Edits to a nanobody against a bacterial helix-turn-helix domain protein

The target is a helix-turn-helix domain protein from bacteria.

Target sequence: MGDVLIPLGQRIRDLRIARGWRQIDLAEHSGVHEVHLSLLERGKHEVGVQRLKDIVTALDSSLSEILKGL

Starting nanobody, numbered sequentially rather than by an antibody scheme: DVQLVESGGGLVQAGGSLRLSCAASGFSVGSSYMYWGRQAPGKGREWVSGITPSGGLTAYAKSVKGRFTISRDNAKNTLYLQMNNLKPEDTALYYCARMDAETERFDYWGQGTQVTVSS

Co-folded model of the target and the binder:
């Protein structure tokens, strides 16, 4: 079930867009493949905690910030 | 008719503060992804800060985080950048821009306002 995945993915996409980044830019800075980022942003895929931390760190955010209220 | 007009730049001593404004017309800043960028002489464009249309999520370049604050006033249709503890390396032409969320491309930006920080 992806109840939290949709709002989580939307927050990641919003932060990426607010930085003016394409998905490939986030992939390069996070070390996470573009395919996984695309699925994650659309709420279609779970990622492990370490991979999520790498993504939000590249966005200058944190696990606690991105997951707040989820 | 989309227009972005920056103001508030100037010459300031290191450690000082400035507040930049970006007056928008032809669209609503509150429903758009908005950002500030800068370009120092002889350098490429550098992303500085962005703000999302919903929720007001903000993001900052590491070089300015903790010193700069992006905000907006939807009633005035204006984007702001509060810059504190300015450093000579912050010297640049500062511009605001809008990103189209569907294409994820910048479609409009202003001509910029010059910020010069003397040591």
């Amino acid at each position: 079930m992806g109840d939290v995945l949709i709002p989580l993915g939307q927050r990641i996409r919003d932060l990426r867009i607010a930085r003016g980044w394409r998905q490939i830019d986030l992939a390069e800075h996070s070390g996470v493949h573009e395919v996984h980022l695309s699925l994650l942003e659309r709420g279609k895929h779970e990622v492990g905690v370490q991979r999520l931390k790498d993504i939000v760190t590249a966005l200058d955010s944190s696990l606690s910030e991105i997951l707040k209220g989820l | 008719d989309v227009q972005l007009v920056e103001s508030g730049g100037g010459l300031v001593q290191a450690g000082g503060s400035l507040r930049l404004s970006c007056a928008a017309s032809g669209f609503s800043v509150g429903s758009s992804y908005m950002y500030w960028g800068r370009q120092a002489p002889g350098k490429g464009r550098e992303w500085v800060s962005g703000i999302t249309p919903s929720g007001g999520l903000t993001a900052y370049a590491k070089s300015v985080k903790g010193r700069f604050t992006i905000s907006r006033d939807n009633a005035k249709n204006t984007l702001y950048l509060q810059m504190n503890n300015l450093k000579p390396e912050d010297t640049a032409l500062y511009y605001c821009a809008r990103m189209d969320a569907e294409t994820e491309r910048f479609d409009y930006w202003g001509q910029g306002t010059q910020v010069t920080v003397s040591s």

All structures and binding outcomes here are computed predictions, not measurements.

Trial 1. Predicted binding for p.Thr58Met in CDR2 together with p.Ala101Trp in CDR3 seems weaker than for the parent, the starting design. Both side chains grow larger and more hydrophobic, but neither design docks convincingly, so there are no contacts to explain the loss or assign it to one edit.

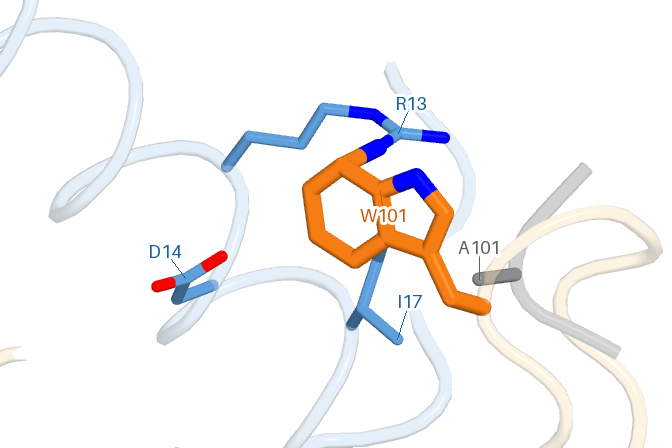
The p.Ala101Trp edit near target Arg13, Asp14 and Ile17, with the old side chain gray, the new one orange and target residues blue. Each close-up shows one of several predicted models, with close polar atoms joined by dashes; the description keeps to bonds found in a majority of the models.

Trial 2. According to the structural model, p.Ser31Asp in CDR1 leaves binding about the same. With or without the added negative charge, the nanobody's placement is uncertain, and the parent keeps its serine.

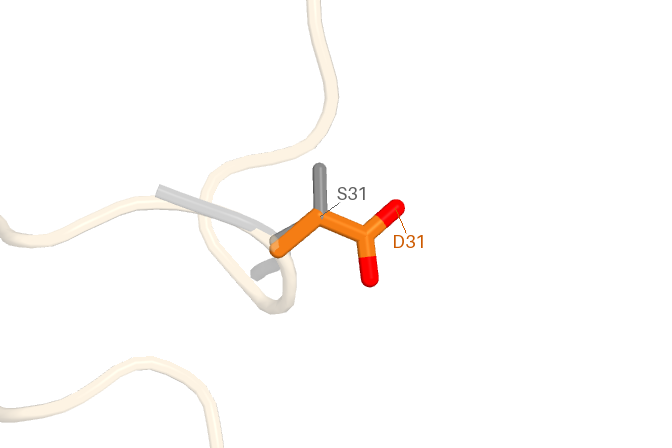
The p.Ser31Asp edit, with no target residue near enough to draw.

Trial 3. The CDR2 edit p.Gly50Trp probably makes a worse binder, going by the prediction. It puts the largest side chain where there was none, but without a reliable pose we cannot say what the indole runs into, if anything.

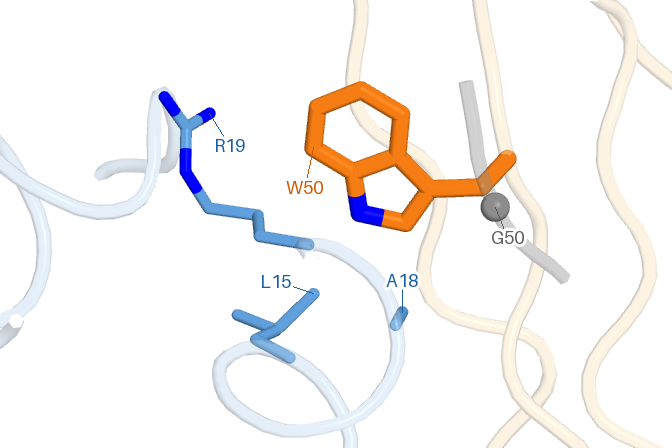
The p.Gly50Trp edit with target Leu15, Ala18 and Arg19.

Trial 4. The p.Gly50Val variant is predicted to lose affinity. Again there is no dependable pose. Since valine and tryptophan both do worse, the position may have little room or may need glycine's backbone freedom.

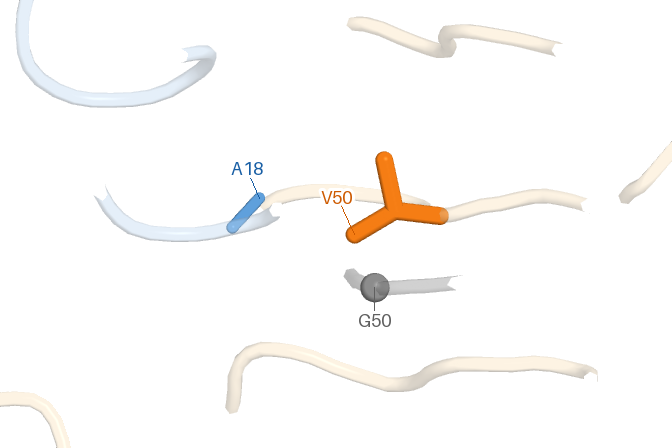
The p.Gly50Val edit beside target Ala18.

Trial 5. In the modelled complex, the CDR2 variant p.Gly55Glu binds more favorably than the parent. We now have a credible pose, in which the new carboxylate forms a salt bridge with Arg11 on a target helix. It also lies close to the negative charge of target Asp14, but the attraction apparently outweighs that cost. This variant becomes the parent.

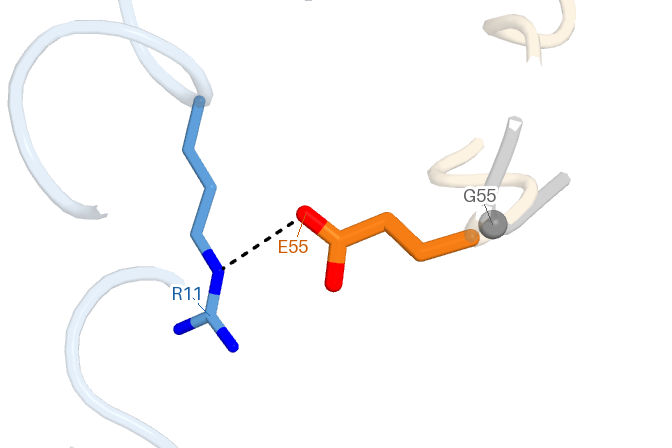
The p.Gly55Glu edit beside target Arg11.

Trial 6. With p.Ser54Arg in CDR2 and p.Arg105Glu in CDR3, computed binding strength seems higher than for the parent. Neither position touches the target consistently, before or after, so the contacts do not explain the gain. Longer-range electrostatics or loop shape could contribute, and neither edit can take the credit alone. Both are carried forward.

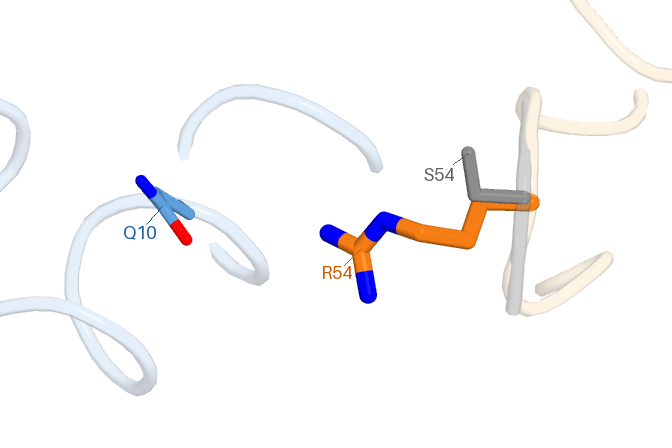
The p.Ser54Arg edit with target Gln10.

Trial 7. The model has p.Tyr33His in CDR1, combined with p.Gly50Tyr in CDR2, decreasing binding sharply. In the parent, Tyr33 hydrogen-bonds to target Asp14 and rests against it and Ile17, while binder Gly50 just grazes target Ala18. The variant can no longer be placed reliably. Losing the phenol at 33 and crowding position 50 are both plausible causes, and this trial cannot separate them.

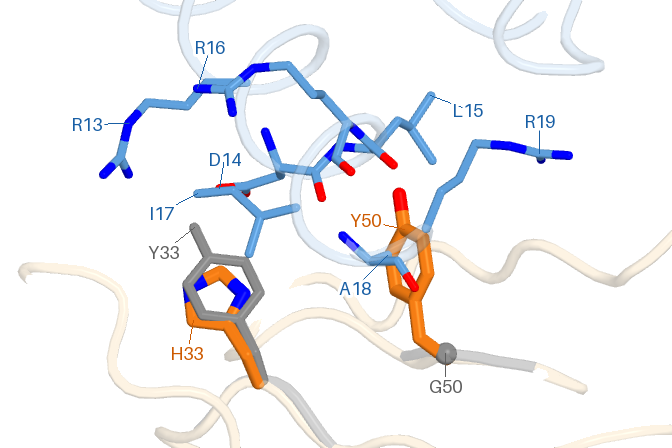
The p.Tyr33His and p.Gly50Tyr variant laid onto the parent's pose, with target residues Arg13 through Arg19.

Trial 8. The prediction marks p.Met99Leu in CDR3 as probably a worse binder. Methionine only brushes target Ile17 and Gly20, whereas leucine packs against Ile17. Meanwhile binder Tyr35 loses its own packing on Ile17, and binder Lys65 stops packing against target Asp60. Binder Glu55 is no longer near target Asp14, but that relief seems too little to pay for the displaced contacts.

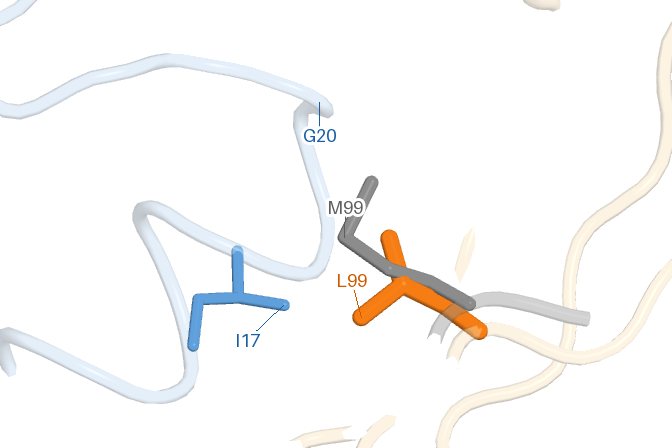
The p.Met99Leu edit with target Ile17 and Gly20.

Trial 9. The CDR2 variant p.Thr52Val loses a great deal of predicted affinity. Threonine sits against target Asp14; valine keeps that contact and adds target Ala18, while the packing of binder Lys65 on target Asp60 goes. The two side chains are nearly the same size, so the likely trouble is a methyl replacing a hydroxyl beside a carboxylate, which prefers polar neighbors.

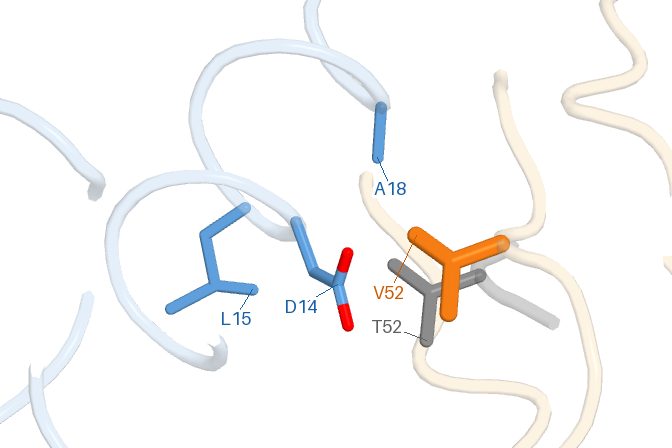
The p.Thr52Val edit with target Asp14, Leu15 and Ala18.

Trial 10. In the computed complex, p.Thr52Ser binds far more favorably than the parent. Serine still lies against target Asp14, and binder Ala59 gains packing on target Arg19. Dropping the methyl while keeping the hydroxyl may let CDR2 settle better against the helix. This is the new parent.

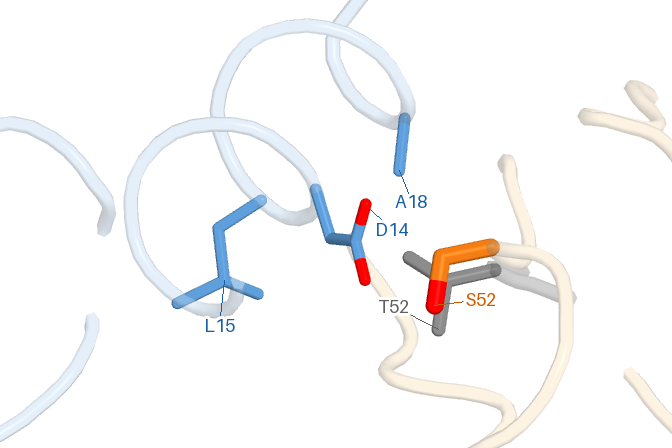
The p.Thr52Ser edit with target Asp14, Leu15 and Ala18.

Trial 11. Modelled binding for p.Met99Phe seems weaker than for the parent. The ring packs against target Ile17, which methionine only skims, and once more binder Tyr35 loses its packing there. Target Arg13 also loses its backbone hydrogen bond with binder Ala101 and its salt bridge with binder Glu104. As with leucine, a firmer contact from position 99 appears to come at its neighbors' expense.

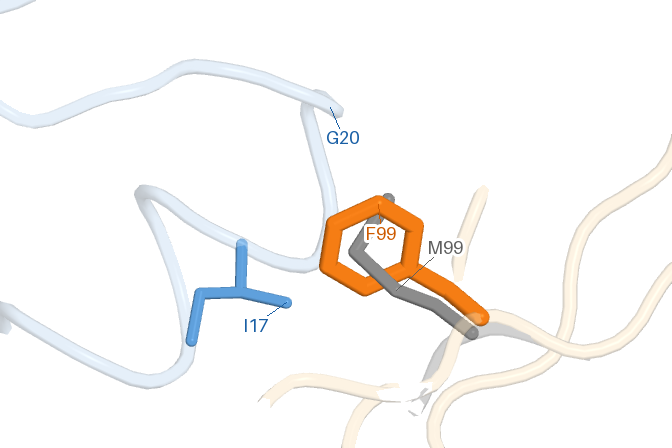
The p.Met99Phe edit with target Ile17 and Gly20.

Trial 12. According to the model, p.Tyr35Met in CDR1 decreases binding. The tyrosine hydrogen-bonds to the backbone of target Ile17 and covers Ile17 and Ala18, while methionine makes no lasting contact. Binder Trp47 and Met99 pick up packing on target Ala18 and Ile17 respectively, and binder Ala59 comes off Ala18. This reshuffling apparently cannot replace a rigid ring tipped with a hydroxyl.

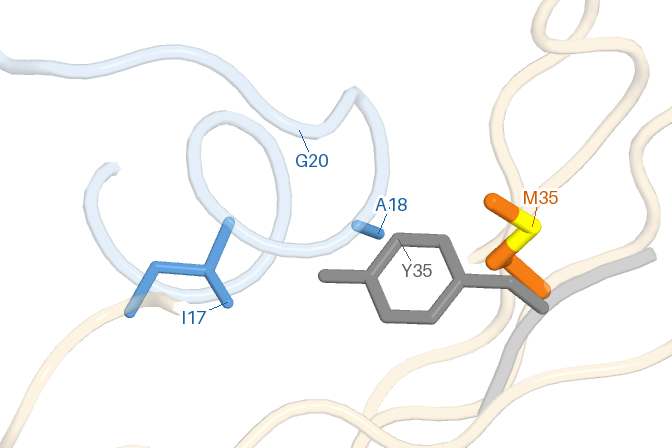
The p.Tyr35Met edit with target Ile17, Ala18 and Gly20.

Trial 13. By prediction, p.Tyr33Asn is probably a much worse binder. In this parent Tyr33 hydrogen-bonds to target Arg13 and Asp14 and packs against Asp14 and Ile17. Asparagine keeps only the Ile17 contact. Its amide can form hydrogen bonds, but is presumably too short to reach the same partners and offers less surface than the ring.

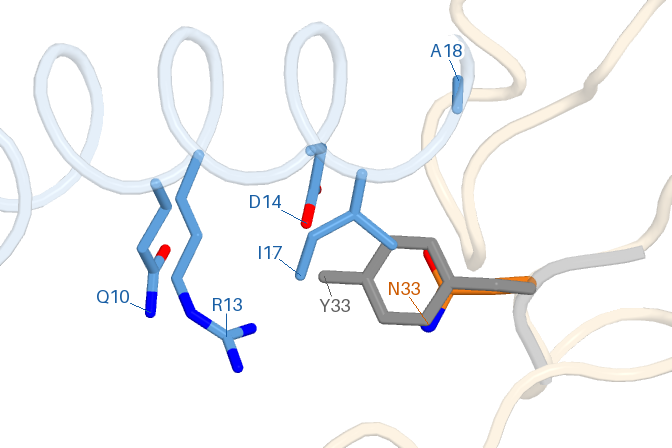
The p.Tyr33Asn edit with target Gln10, Arg13, Asp14, Ile17 and Ala18.

Trial 14. The CDR2 variant p.Leu57Lys is expected to lose affinity by a wide margin. Leucine lies against target Arg11 and Leu15. Lysine keeps both contacts and reaches target Asp14 too, but brings a positive charge close to Arg11, and binder Trp47 loses its hydrogen bond to the backbone of target Ala18. Repulsion and a poorer hydrophobic match are the likely costs.

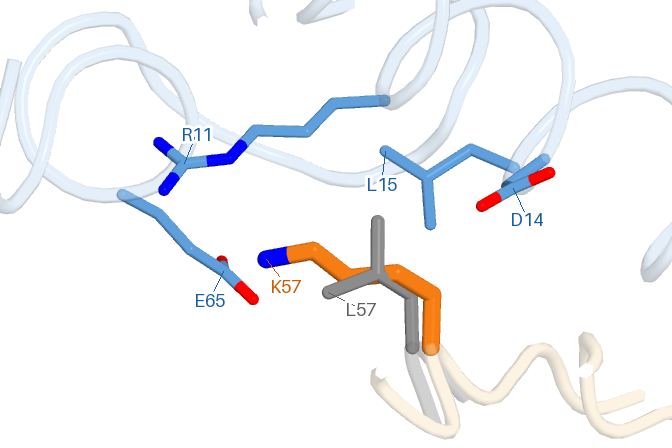
The p.Leu57Lys edit with the target's Arg11, Asp14, Leu15 and Glu65.

Trial 15. In the modelled complex, p.Leu57Ile binds far less favorably than the parent. Isoleucine touches the same target residues, Arg11 and Leu15, and binder Lys65 even gains a hydrogen bond to the backbone of target Asp60, so the contacts do not account for the drop. Branching nearer the backbone may fit poorly, which would mean the site needs leucine's shape as well as its hydrophobicity.

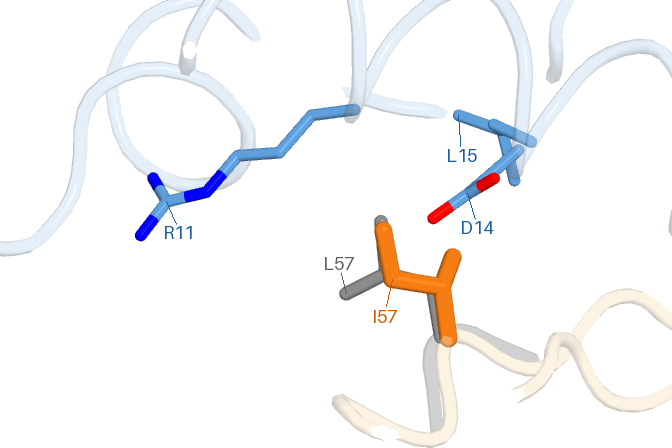
The p.Leu57Ile edit with target Arg11, Asp14 and Leu15.

Trial 16. Predicted binding strength for p.Glu55Asp seems lower than for the parent. Glutamate packs along target Arg11 and forms a salt bridge with it, despite target Asp14 nearby. Aspartate carries the same charge but holds no steady contact, presumably because it is one methylene too short.

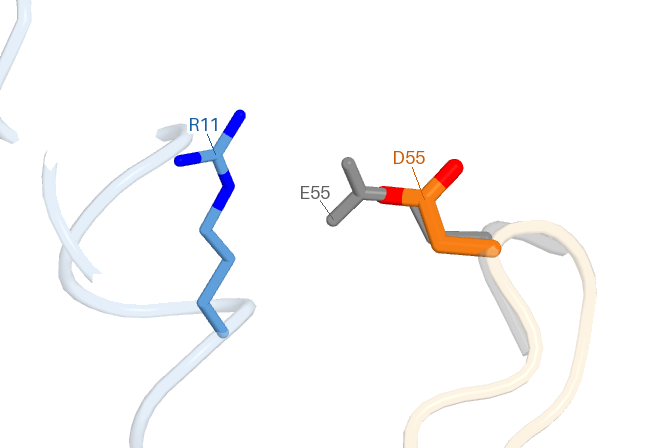
The p.Glu55Asp edit with target Arg11.

Trial 17. The structural model indicates that p.Glu55Tyr greatly decreases binding. The salt bridge and packing with target Arg11 disappear, and the ring finds no stable partner in their place. Taken with glycine and aspartate, this suggests that position 55 needs both negative charge and reach.

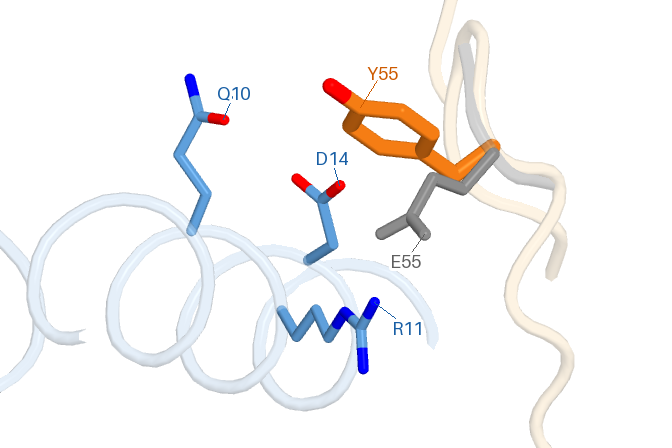
The p.Glu55Tyr edit with target Gln10, Arg11 and Asp14.

Trial 18. On the present parent, p.Ser31Asp is probably a neutral change for predicted binding. Neither serine nor aspartate engages the target consistently, which fits the indifference seen in trial 2. The parent stays as it is.

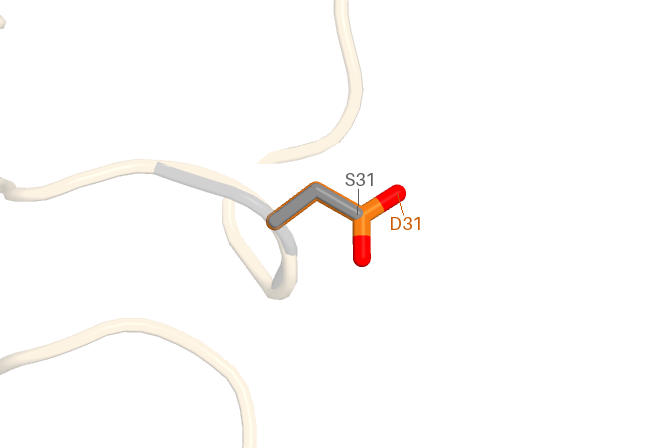
The p.Ser31Asp edit, with no target residue within drawing range.

Trial 19. The p.Ser52Tyr variant suffers a large loss of predicted affinity. Serine fits against target Asp14, whereas with tyrosine the complex has no trustworthy pose. A hydroxyl alone is apparently not enough: serine, threonine, valine and tyrosine together point to a site for something both small and polar.

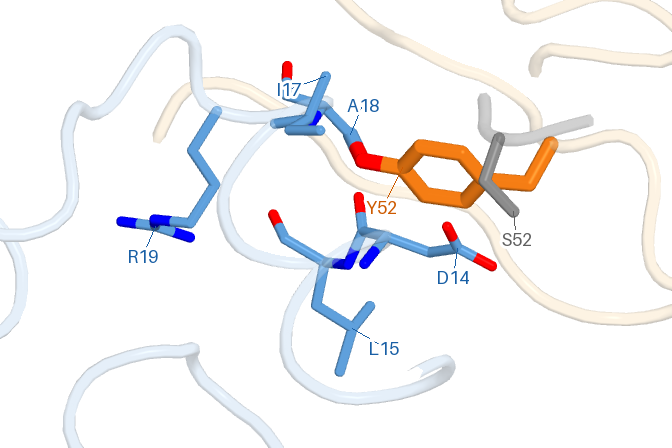
The p.Ser52Tyr edit with target Asp14, Leu15, Ile17, Ala18 and Arg19.

The best design is the one from trial 10, carrying p.Thr52Ser, p.Ser54Arg, p.Gly55Glu and p.Arg105Glu. It is predicted to bind far better than the starting nanobody, and its interface is modelled with confidence.

Final sequence: DVQLVESGGGLVQAGGSLRLSCAASGFSVGSSYMYWGRQAPGKGREWVSGISPREGLTAYAKSVKGRFTISRDNAKNTLYLQMNNLKPEDTALYYCARMDAETEEFDYWGQGTQVTVSS

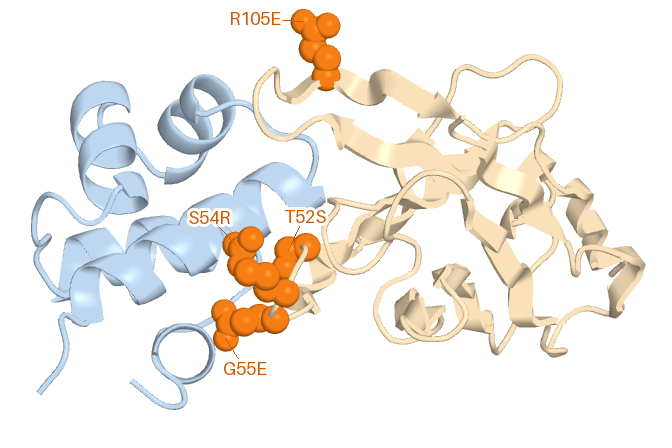
The whole final complex, with the target pale blue, the binder pale orange and the side chains that differ from the start as orange spheres.

The predictions favor a binder that covers the target helix from Arg11 to Arg19, with aromatic rings over its middle and acidic side chains meeting its arginines. Tyrosine suits binder positions 33 and 35, where both rings pack on target Ile17, the first hydrogen-bonding to target Arg13 and Asp14 and the second to the Ile17 backbone. In CDR2 the preferences are a small polar serine at 52 against target Asp14, a glutamate at 55 long enough to reach target Arg11, and leucine at 57 against target Arg11 and Leu15.

Other modelled contacts complete the interface, though no trial tests them individually. Binder Trp47 and Ala59 meet target Ala18 and Arg19, and binder Ala101 makes a backbone hydrogen bond with target Arg13. Salt bridges join binder Glu104 to target Arg13 and Arg16, and binder Lys65 to target Asp60. Binder Arg54 and Glu105 are favored as a pair, without any steady contact.

On the binder, the predictions argue against enlarging Gly50, replacing either tyrosine, putting a bulky or nonpolar residue at 52, shortening or neutralizing Glu55, and placing positive charge or early branching at 57. They also favor leaving Met99 in light contact, since leucine and phenylalanine each gain packing on target Ile17 while binder Tyr35 loses it.